# Nanobody variants against an ArsR family transcriptional regulator

The target is an ArsR family transcriptional regulator from Alphaproteobacteria.

Target sequence: MSFEDFLAADARLTILKELARQSDGRLNETLLTTVLDTFGYKRSREWVRTQLRKLEELGAVTLMQAGTVLIASITRAGMDHVERRSLLEGVAKPSPEA

Starting nanobody, numbered sequentially along the chain: QVQLQESGGGLVQPGGSLRLSCAASGFTSGIGVMSWVRQAPGEGREWVSDINTWGNLTFYADSVKGRFTIARDNVKNTLYLLMDSLKSDDTAVYYCARRDLGSKNPYDGFAHWGQGTQVTVSS

A model of the two together, with the target as the first chain:
């Protein structure tokens, strides 16, 4: 596993956990970019979009375009990963304590 | 603001073991990816190990693979480095640091450094 793959897998789990914390399970990509920045991921909005498209491909989120901004909504499959009921490849495994 | 404080260093004989700790405070969000980095006398800083934000993915420099174990406790906001089979070449100041990932290079991109703890391995 490359360093970039390690970071992407961690960032994808971070995205899912932050979505799961929302009452409606949703955040737009601008807010997600800011969230990732607070965790130390000083990455472009395009990089964040790449992670979101991968999560959609895995069935973990749905994406909706609102103007120029994507809105991500966590799915049942994404919630199942966060809660360790069924794990997705390319996303860091959640800690039992986290 | 953000503070990192290492402890657990000391003098140990070759083949011995030590556990380093790093207490983290002052974060308003998640801590993120954390690292151990060491600096031997007269040398530059050498990346030792990373642990991901959630504690379930780890990455090690070849020089320490199989001997060192990185871990974290996200309830206590504490990072650990378990060092076994210590050699004289492991003598260094050991720092914990938070990853600051504007760079894709694993050998740099660190911020919020601790003060360091001295590890000395001598016969």
């Amino acid at each position: 596993m490359s360093f970039e793959d390690f970071l992407a897998a961690d960032a994808r789990l971070t995205i899912l956990k932050e979505l799961a914390r929302q009452s409606d399970g949703r955040l737009n990509e601008t807010l997600l970019t800011t969230v990732l920045d607070t965790f130390g991921y000083k990455r472009s909005r395009e990089w964040v979009r790449t992670q979101l498209r991968k999560l959609e491909e895995l069935g973990a989120v749905t994406l909706m375009q609102a103007g120029t901004v994507l809105i991500a909504s966590i799915t049942r499959a994404g919630m199942d990963h966060v809660e360790r009921r069924s794990l997705l490849e390319g996303v860091a495994k959640p800690s039992p304590e986290a | 603001q953000v503070q990192l404080q290492e402890s657990g260093g000391g003098l140990v004989q070759p083949g011995g073991s030590l556990r380093l700790s790093c207490a983290a405070s002052g974060f308003t969000s998640g801590i993120g990816v954390m690292s151990w980095v060491r600096q031997a006398p007269g040398e530059g800083r050498e990346w030792v190990s990373d642990i991901n934000t959630w504690g379930n993915l780890t990455f090690y420099a070849d020089s320490v693979k199989g001997r060192f174990t990185i871990a974290r406790d996200n309830v206590k906001n504490t990072l650990y480095l378990l060092m076994d089979s210590l050699k004289s070449d492991d003598t260094a100041v050991y720092y914990c640091a938070r990853r600051d990932l504007g760079s894709k290079n694993p050998y740099d991109g660190f911020a919020h450094w601790g003060q360091g703890t001295q590890v000395t391995v001598s016969s």

All structures and binding effects described here are computed predictions, and none has been measured.

## R99Y

Replacing arginine with tyrosine at position 99, in the nanobody's CDR3, lowers predicted affinity. Neither the starting nanobody nor this design can be placed reliably on the target, so contacts cannot explain the difference. The parent sequence, meaning the best design so far, remains the starting one.

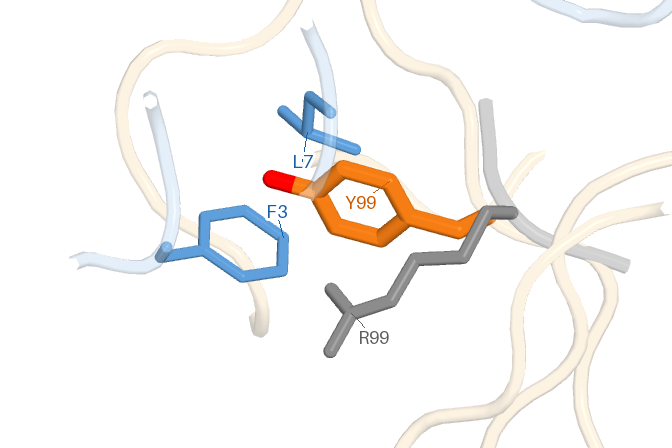
R99Y with target residues F3 and L7, showing the old side chain in gray, the new one in orange and the target residues in blue. The close-ups each come from a single predicted structure, whose polar contacts are dashed; the text goes by what most predictions agree on, which may be fewer bonds.

## L57I

With L57I in CDR2, computed binding goes down. Isoleucine is also hydrophobic but branches closer to the backbone. The binding mode is uncertain with either residue, which leaves the cause open, and L57 stays.

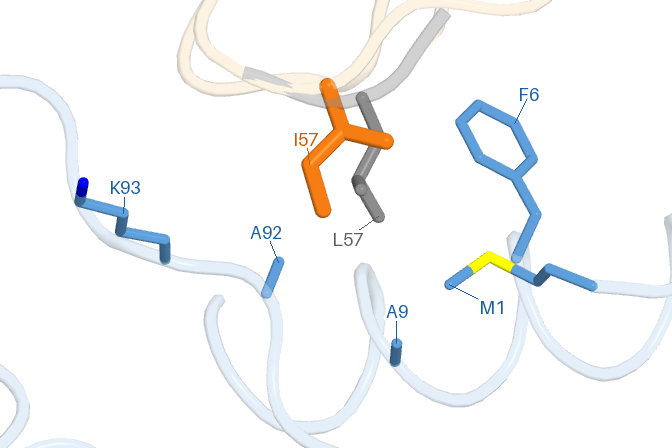
L57I with target residues M1, F6, A9, A92 and K93.

## N56T

The CDR2 mutation N56T raises predicted affinity sharply. The nanobody now takes up a well-defined position, with T56 lying against target loop residue K93 and hydrogen bonding to its backbone. Threonine carries a hydroxyl and a methyl group on a short side chain, which plausibly suits a site offering both a polar backbone and the aliphatic stretch of a lysine. This design becomes the parent sequence.

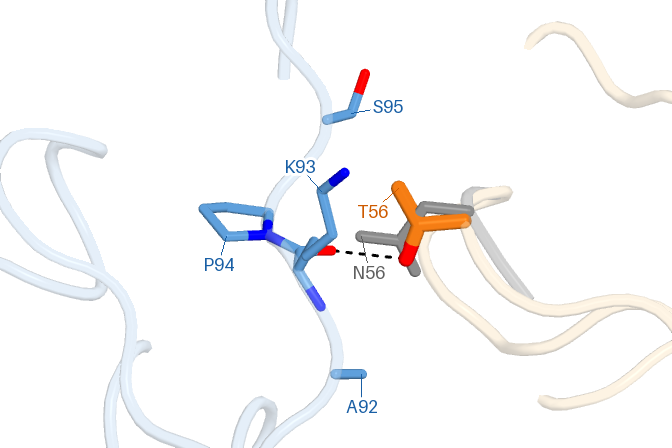
N56T beside target residues A92, K93, P94 and S95.

## S29F

A design carrying S29F in CDR1 is less likely to bind, by the model. S29 hydrogen bonds to target T38, whereas phenylalanine only rests against that residue. The lost bond or a poor fit of the rigid ring could be responsible, and this design alone cannot distinguish them. S29 is retained.

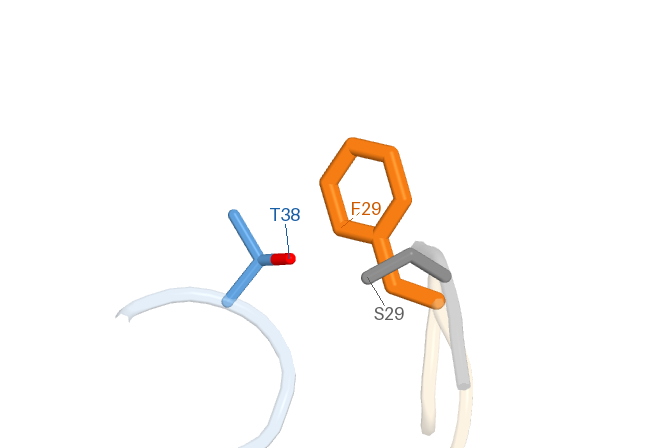
S29F next to target residue T38.

## R98G

Computed binding drops steeply with R98G in CDR3. In the parent sequence, R98 hydrogen bonds to the backbone of target T38; with glycine, the nanobody has no dependable placement. Removing the side chain eliminates that bond and may also loosen the base of CDR3, so the loss need not reflect the bond alone. R98 stays.

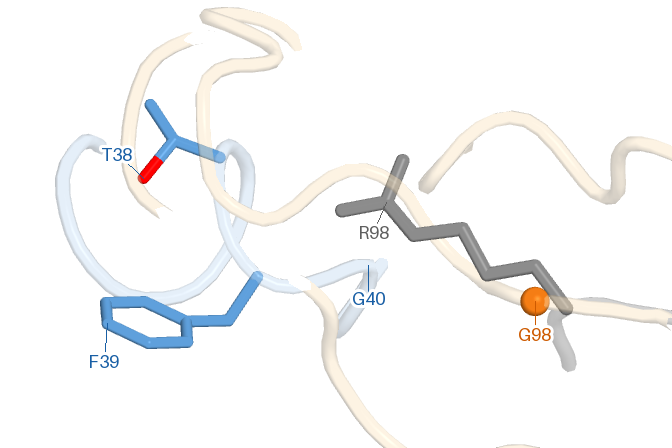
R98G, superimposed on the pose of the parent sequence, with target residues T38, F39 and G40.

## N52G

Predicted affinity rises when N52G is made in CDR2. N52 sits against target F6 and D10 and hydrogen bonds to D10, while glycine hardly reaches either. In exchange, nanobody L57 gains contact with target A9 and D10, and nanobody L101 with target L7. Removing the side chain appears to let these leucines settle against the target helix, outweighing the lost bond. N52G joins N56T in the parent sequence.

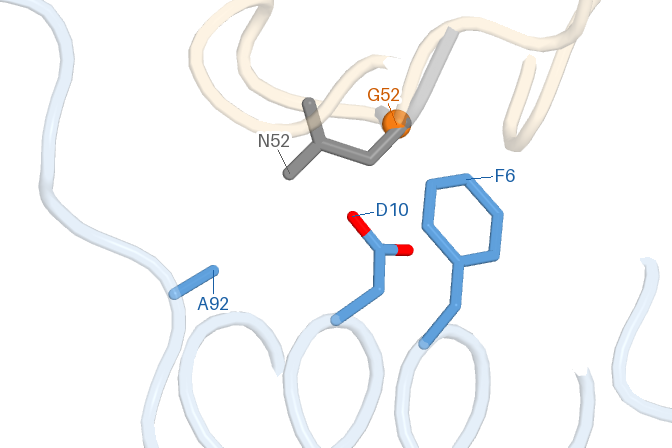
N52G with target residues F6, D10 and A92.

## V33F

V33F, in CDR1, makes the nanobody much less likely to bind, by the model. Valine contacts target F6, but the larger ring meets F3, L7 and D10 instead. Nanobody D50 loses target F6 and nanobody F59 loses target F3, although T53 gains a hydrogen bond to target Y41. The added bulk seems to disturb the existing fit around the target's phenylalanines without adequate compensation, and V33 is kept.

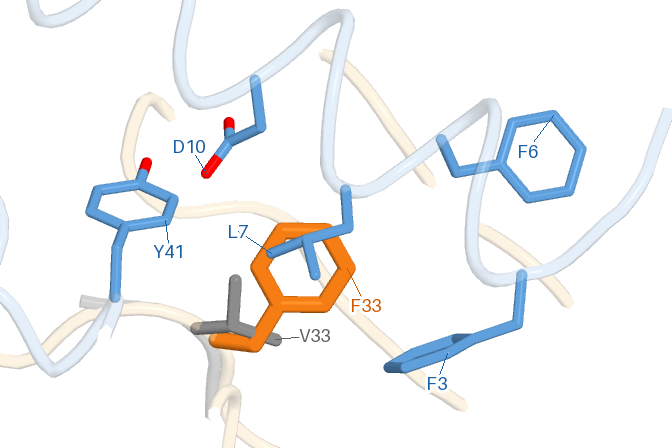
V33F among target residues F3, F6, L7, D10 and Y41.

## S29M

The CDR1 mutation S29M leaves predicted affinity about the same. The serine's hydrogen bond to the backbone of target T38 disappears, and methionine finds no lasting contact. That bond therefore looks dispensable here, suggesting that the cost of S29F has more to do with its ring, although the two designs have different parents. The parent sequence keeps S29.

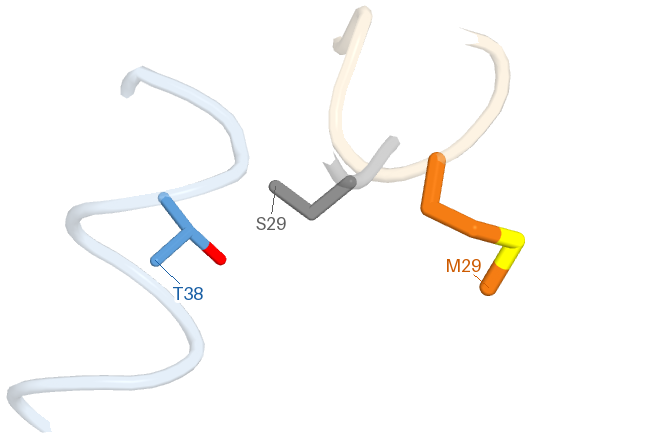
S29M next to target residue T38.

## G30R and V33W

Combining G30R and V33W in CDR1 produces little net change in computed binding. G30 only grazes target T38 and F39; arginine lies against these and V35, and forms a salt bridge with target E18, but also approaches the like-charged R21. W33 trades target F6 for F3, L7 and D10, as F33 does, and adds a hydrogen bond to D10.

Nanobody D50, L57 and F59 lose contact with target F6, A9 and F3, respectively, while T53 gains a hydrogen bond to target Y41. The indole's hydrogen bond or the arginine's contacts may offset the cost of bulk at position 33, but their effects cannot be separated. Neither mutation is carried forward.

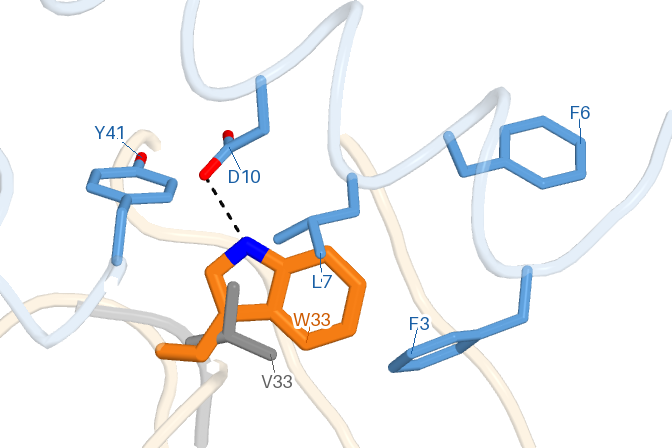
V33W among target residues F3, F6, L7, D10 and Y41.

## T53F and L101Y

With T53F in CDR2 and L101Y in CDR3, predicted affinity falls sharply. In the parent sequence, T53 hydrogen bonds to target D10 through its backbone and side chain, and touches F39. L101 nestles against target L7, G40 and Y41, while its backbone bonds to G40 and R43. The new design yields no reliable complex. Aromatic rings may be too large for these closely fitted sites, though either mutation could account for the loss. Both are discarded.

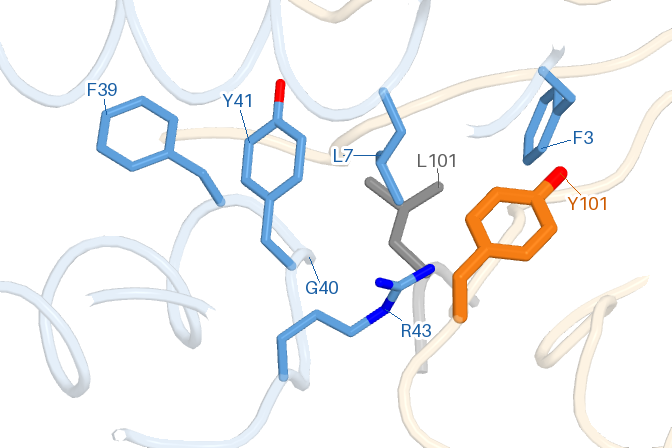
L101Y with target residues F3, L7, F39, G40, Y41 and R43.

## W54R

The model makes binding far less likely after W54R in CDR2. Tryptophan spreads across target L13, T14, K17 and F39 and hydrogen bonds to T14. Arginine retains only L13 and K17, placing its positive charge near that of K17, and nanobody L57 loses contact with target D10. Reduced hydrophobic coverage and charge repulsion probably both contribute. W54 stays.

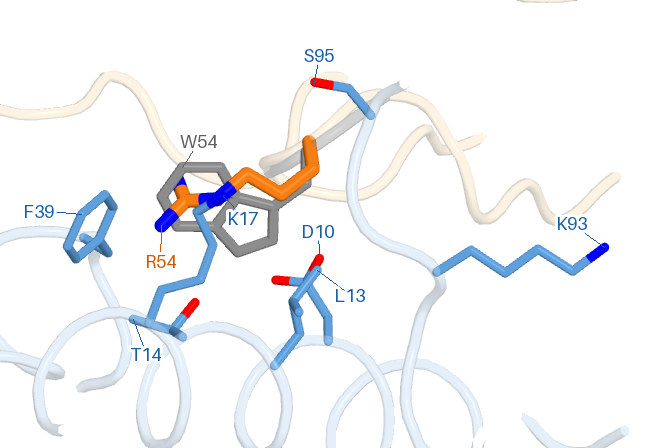
W54R with target residues including L13, T14, K17 and F39.

## G30N and D50E

Computed binding goes down for the pair G30N, in CDR1, and D50E, in CDR2. N30 makes fuller contact with target F39 than glycine does, E50 touches target F6 as D50 does, and nanobody T53 gains a hydrogen bond to target Y41. These contacts do not explain the decline, nor can it be assigned to one mutation. The parent sequence is unchanged.

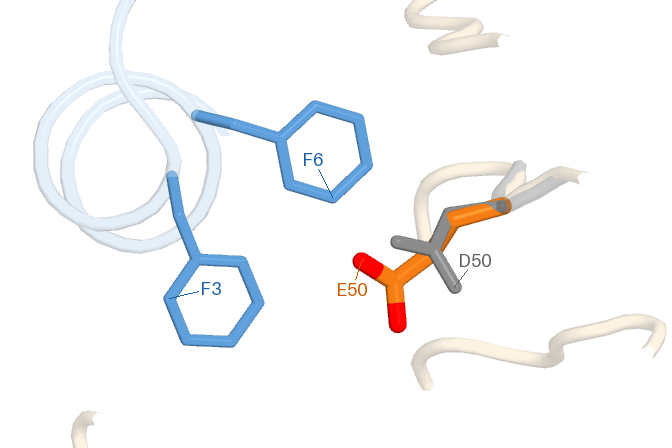
D50E beside target residues F3 and F6.

## G30I and G32R

Together, the CDR1 mutations G30I and G32R leave predicted affinity essentially level. I30 has no persistent partner on the target. R32 lies against target F39, which G32 only brushes, and hydrogen bonds to the backbone of T38, while nanobody R98 loses its bond to that same backbone. One arginine seems to substitute for the other, which may explain the lack of gain. Neither mutation is kept.

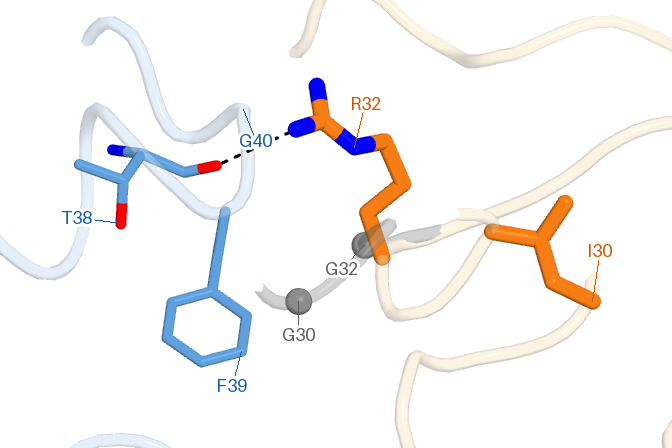
G32R and G30I with target residues T38, F39 and G40.

## T53N

Predicted affinity falls with T53N in CDR2. Asparagine preserves the backbone hydrogen bond to target D10 and the contact with F39, but the side-chain bond to D10 is lost. The threonine hydroxyl is apparently well placed to meet the carboxylate, and a longer polar group does not reproduce that geometry. T53 is retained.

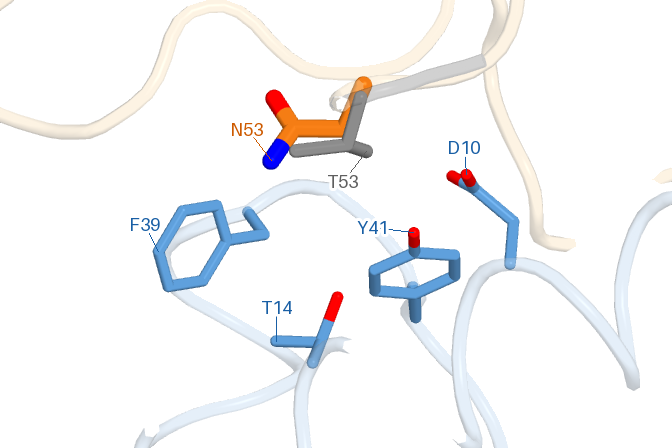
T53N with target residues D10, T14, F39 and Y41.

## F59L and G102D

A design with F59L in CDR2 and G102D in CDR3 is more likely to bind, by the model. F59 contacts only target F3, whereas leucine reaches M1, F3 and F6. D102, like the glycine before it, makes only glancing contact with target K42 and R43. Nanobody L57 gains target M1 and S103 gains contact with target R43, while P106 loses target F3.

Leucine may fit the target's hydrophobic N-terminal surface better, and aspartate may complement the nearby positive charges without forming a salt bridge. Neither effect is isolated, and both mutations enter the parent sequence.

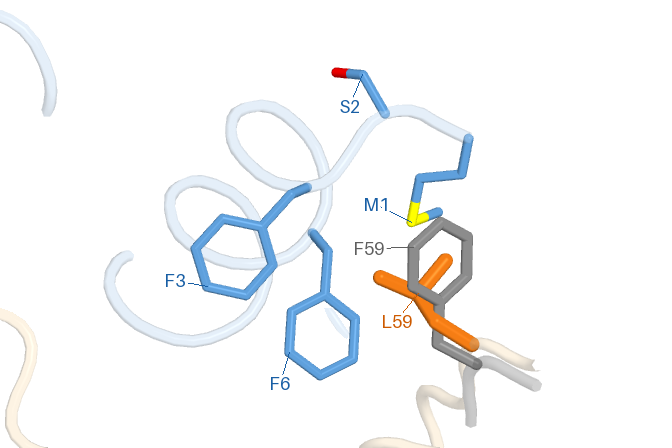
F59L with target residues M1, S2, F3 and F6.

## L57W and S103W

Introducing L57W in CDR2 and S103W in CDR3 sends computed binding far down. L57 contacts target M1, F6, A9, D10 and A92; tryptophan gives up M1, A9 and A92 while adding F3 and a hydrogen bond to D10. W103 still touches target R43 but lacks the serine's backbone-to-backbone bond with K42.

Elsewhere, nanobody V33 and D50 lose target F6, and S29 loses its bond to target T38. New hydrogen bonds from T53 to target Y41 and from W54 to the backbone of target D10 do not compensate. One or both large rings probably shift the whole interface, and both mutations are dropped.

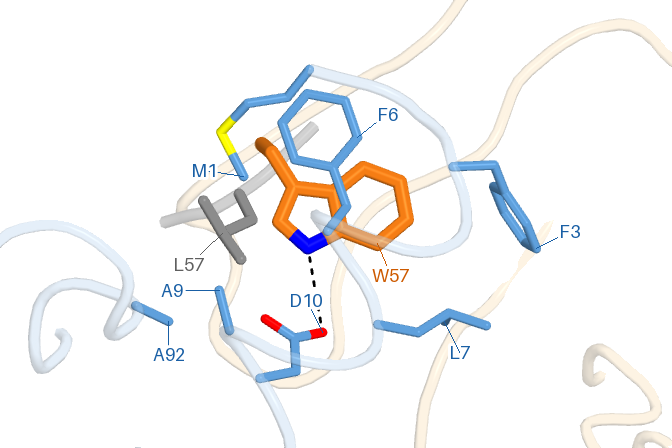
L57W with target residues including M1, F3, F6, A9, D10 and A92.

## G30H

Predicted affinity holds roughly steady with G30H in CDR1. Histidine rests against target F39, where glycine makes only marginal contact with T38 and F39. The added contact brings no evident benefit, consistent with a peripheral role for this position. The parent sequence keeps G30.

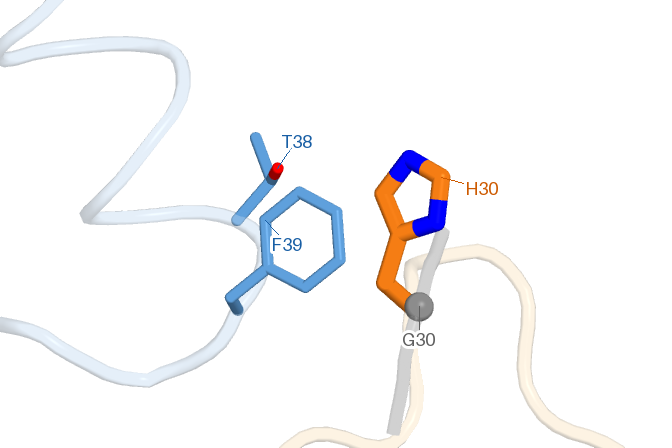
G30H beside target residues T38 and F39.

## W54Q

The CDR2 mutation W54Q lowers computed binding. Like arginine, glutamine keeps contact with target L13 and K17 but loses F39 and T14, including the hydrogen bond. A loss with a neutral residue suggests that the indole itself matters, and the larger loss with arginine fits an added charge penalty, though the parents differ. W54 remains.

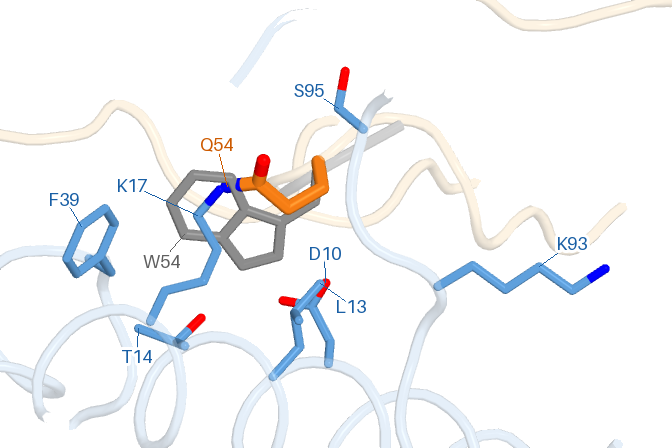
W54Q with target residues including L13, T14, K17 and F39.

## G52A and Y107D

With G52A in CDR2 and Y107D in CDR3, the nanobody is far less likely to bind, by the model. G52 only skims target F6 and D10, and Y107 has no stable target contact, yet the new design cannot be positioned with confidence. A methyl group at position 52 might obstruct close approach to the helix, or Y107 might support the shape of CDR3. The contacts do not settle the matter, and neither mutation is kept.

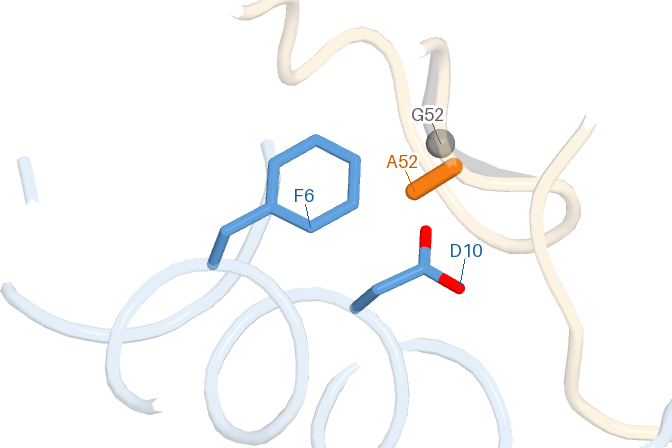
G52A, superimposed on the pose of the parent sequence, with target residues F6 and D10.

## The design carrying N52G, N56T, F59L and G102D

The best design overall carries N52G, N56T, F59L and G102D. Its predicted affinity is far above that of the starting nanobody, and its interface is modelled with confidence.

Final sequence: QVQLQESGGGLVQPGGSLRLSCAASGFTSGIGVMSWVRQAPGEGREWVSDIGTWGTLTLYADSVKGRFTIARDNVKNTLYLLMDSLKSDDTAVYYCARRDLDSKNPYDGFAHWGQGTQVTVSS

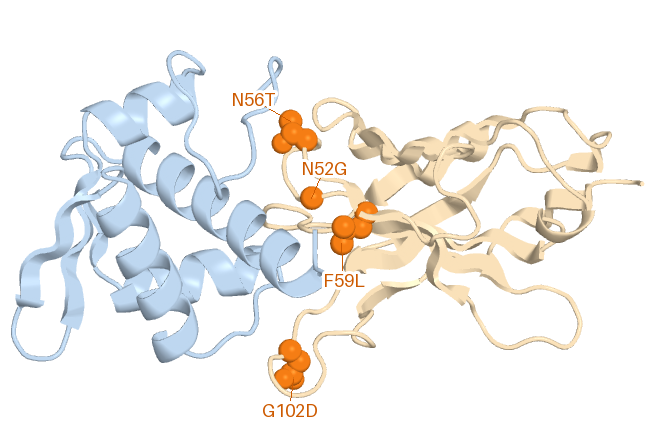
The whole final complex, with the target in pale blue, the nanobody in pale orange and the side chains that differ from the start as orange spheres.

## What the predictions favor against this target

The predictions favor a CDR2 that fits closely against the target's N-terminal helix. On the nanobody, position 53 suits threonine, whose hydroxyl meets target D10, and position 54 suits tryptophan, which covers target L13, T14, K17 and F39. Threonine at 56 engages the target loop at K93, and glycine at 52 appears to allow close approach. Leucines at 57 and 59, with V33 and D50, cover the hydrophobic surface around target M1, F3 and F6, although the evidence for L59 is shared with D102.

CDR3 holds the target segment from T38 to R43. Nanobody R98, L101 and S103 supply hydrogen bonds involving the backbone, and D100 forms a salt bridge with target K42. R99 adds contact with target F3. In CDR1, positions 29 and 30 accept some substitutions but show no predicted gain.

The predictions disfavor replacing W54, especially with a positive charge near target K17, as well as losing the hydroxyl of T53 or the side chain of R98. They also disfavor phenylalanine at 29 or 33 and, on the less direct evidence of paired mutations, large rings at 53, 57, 101 and 103. Extra contacts from a bigger side chain bring no computed benefit in these designs when they displace those of other residues.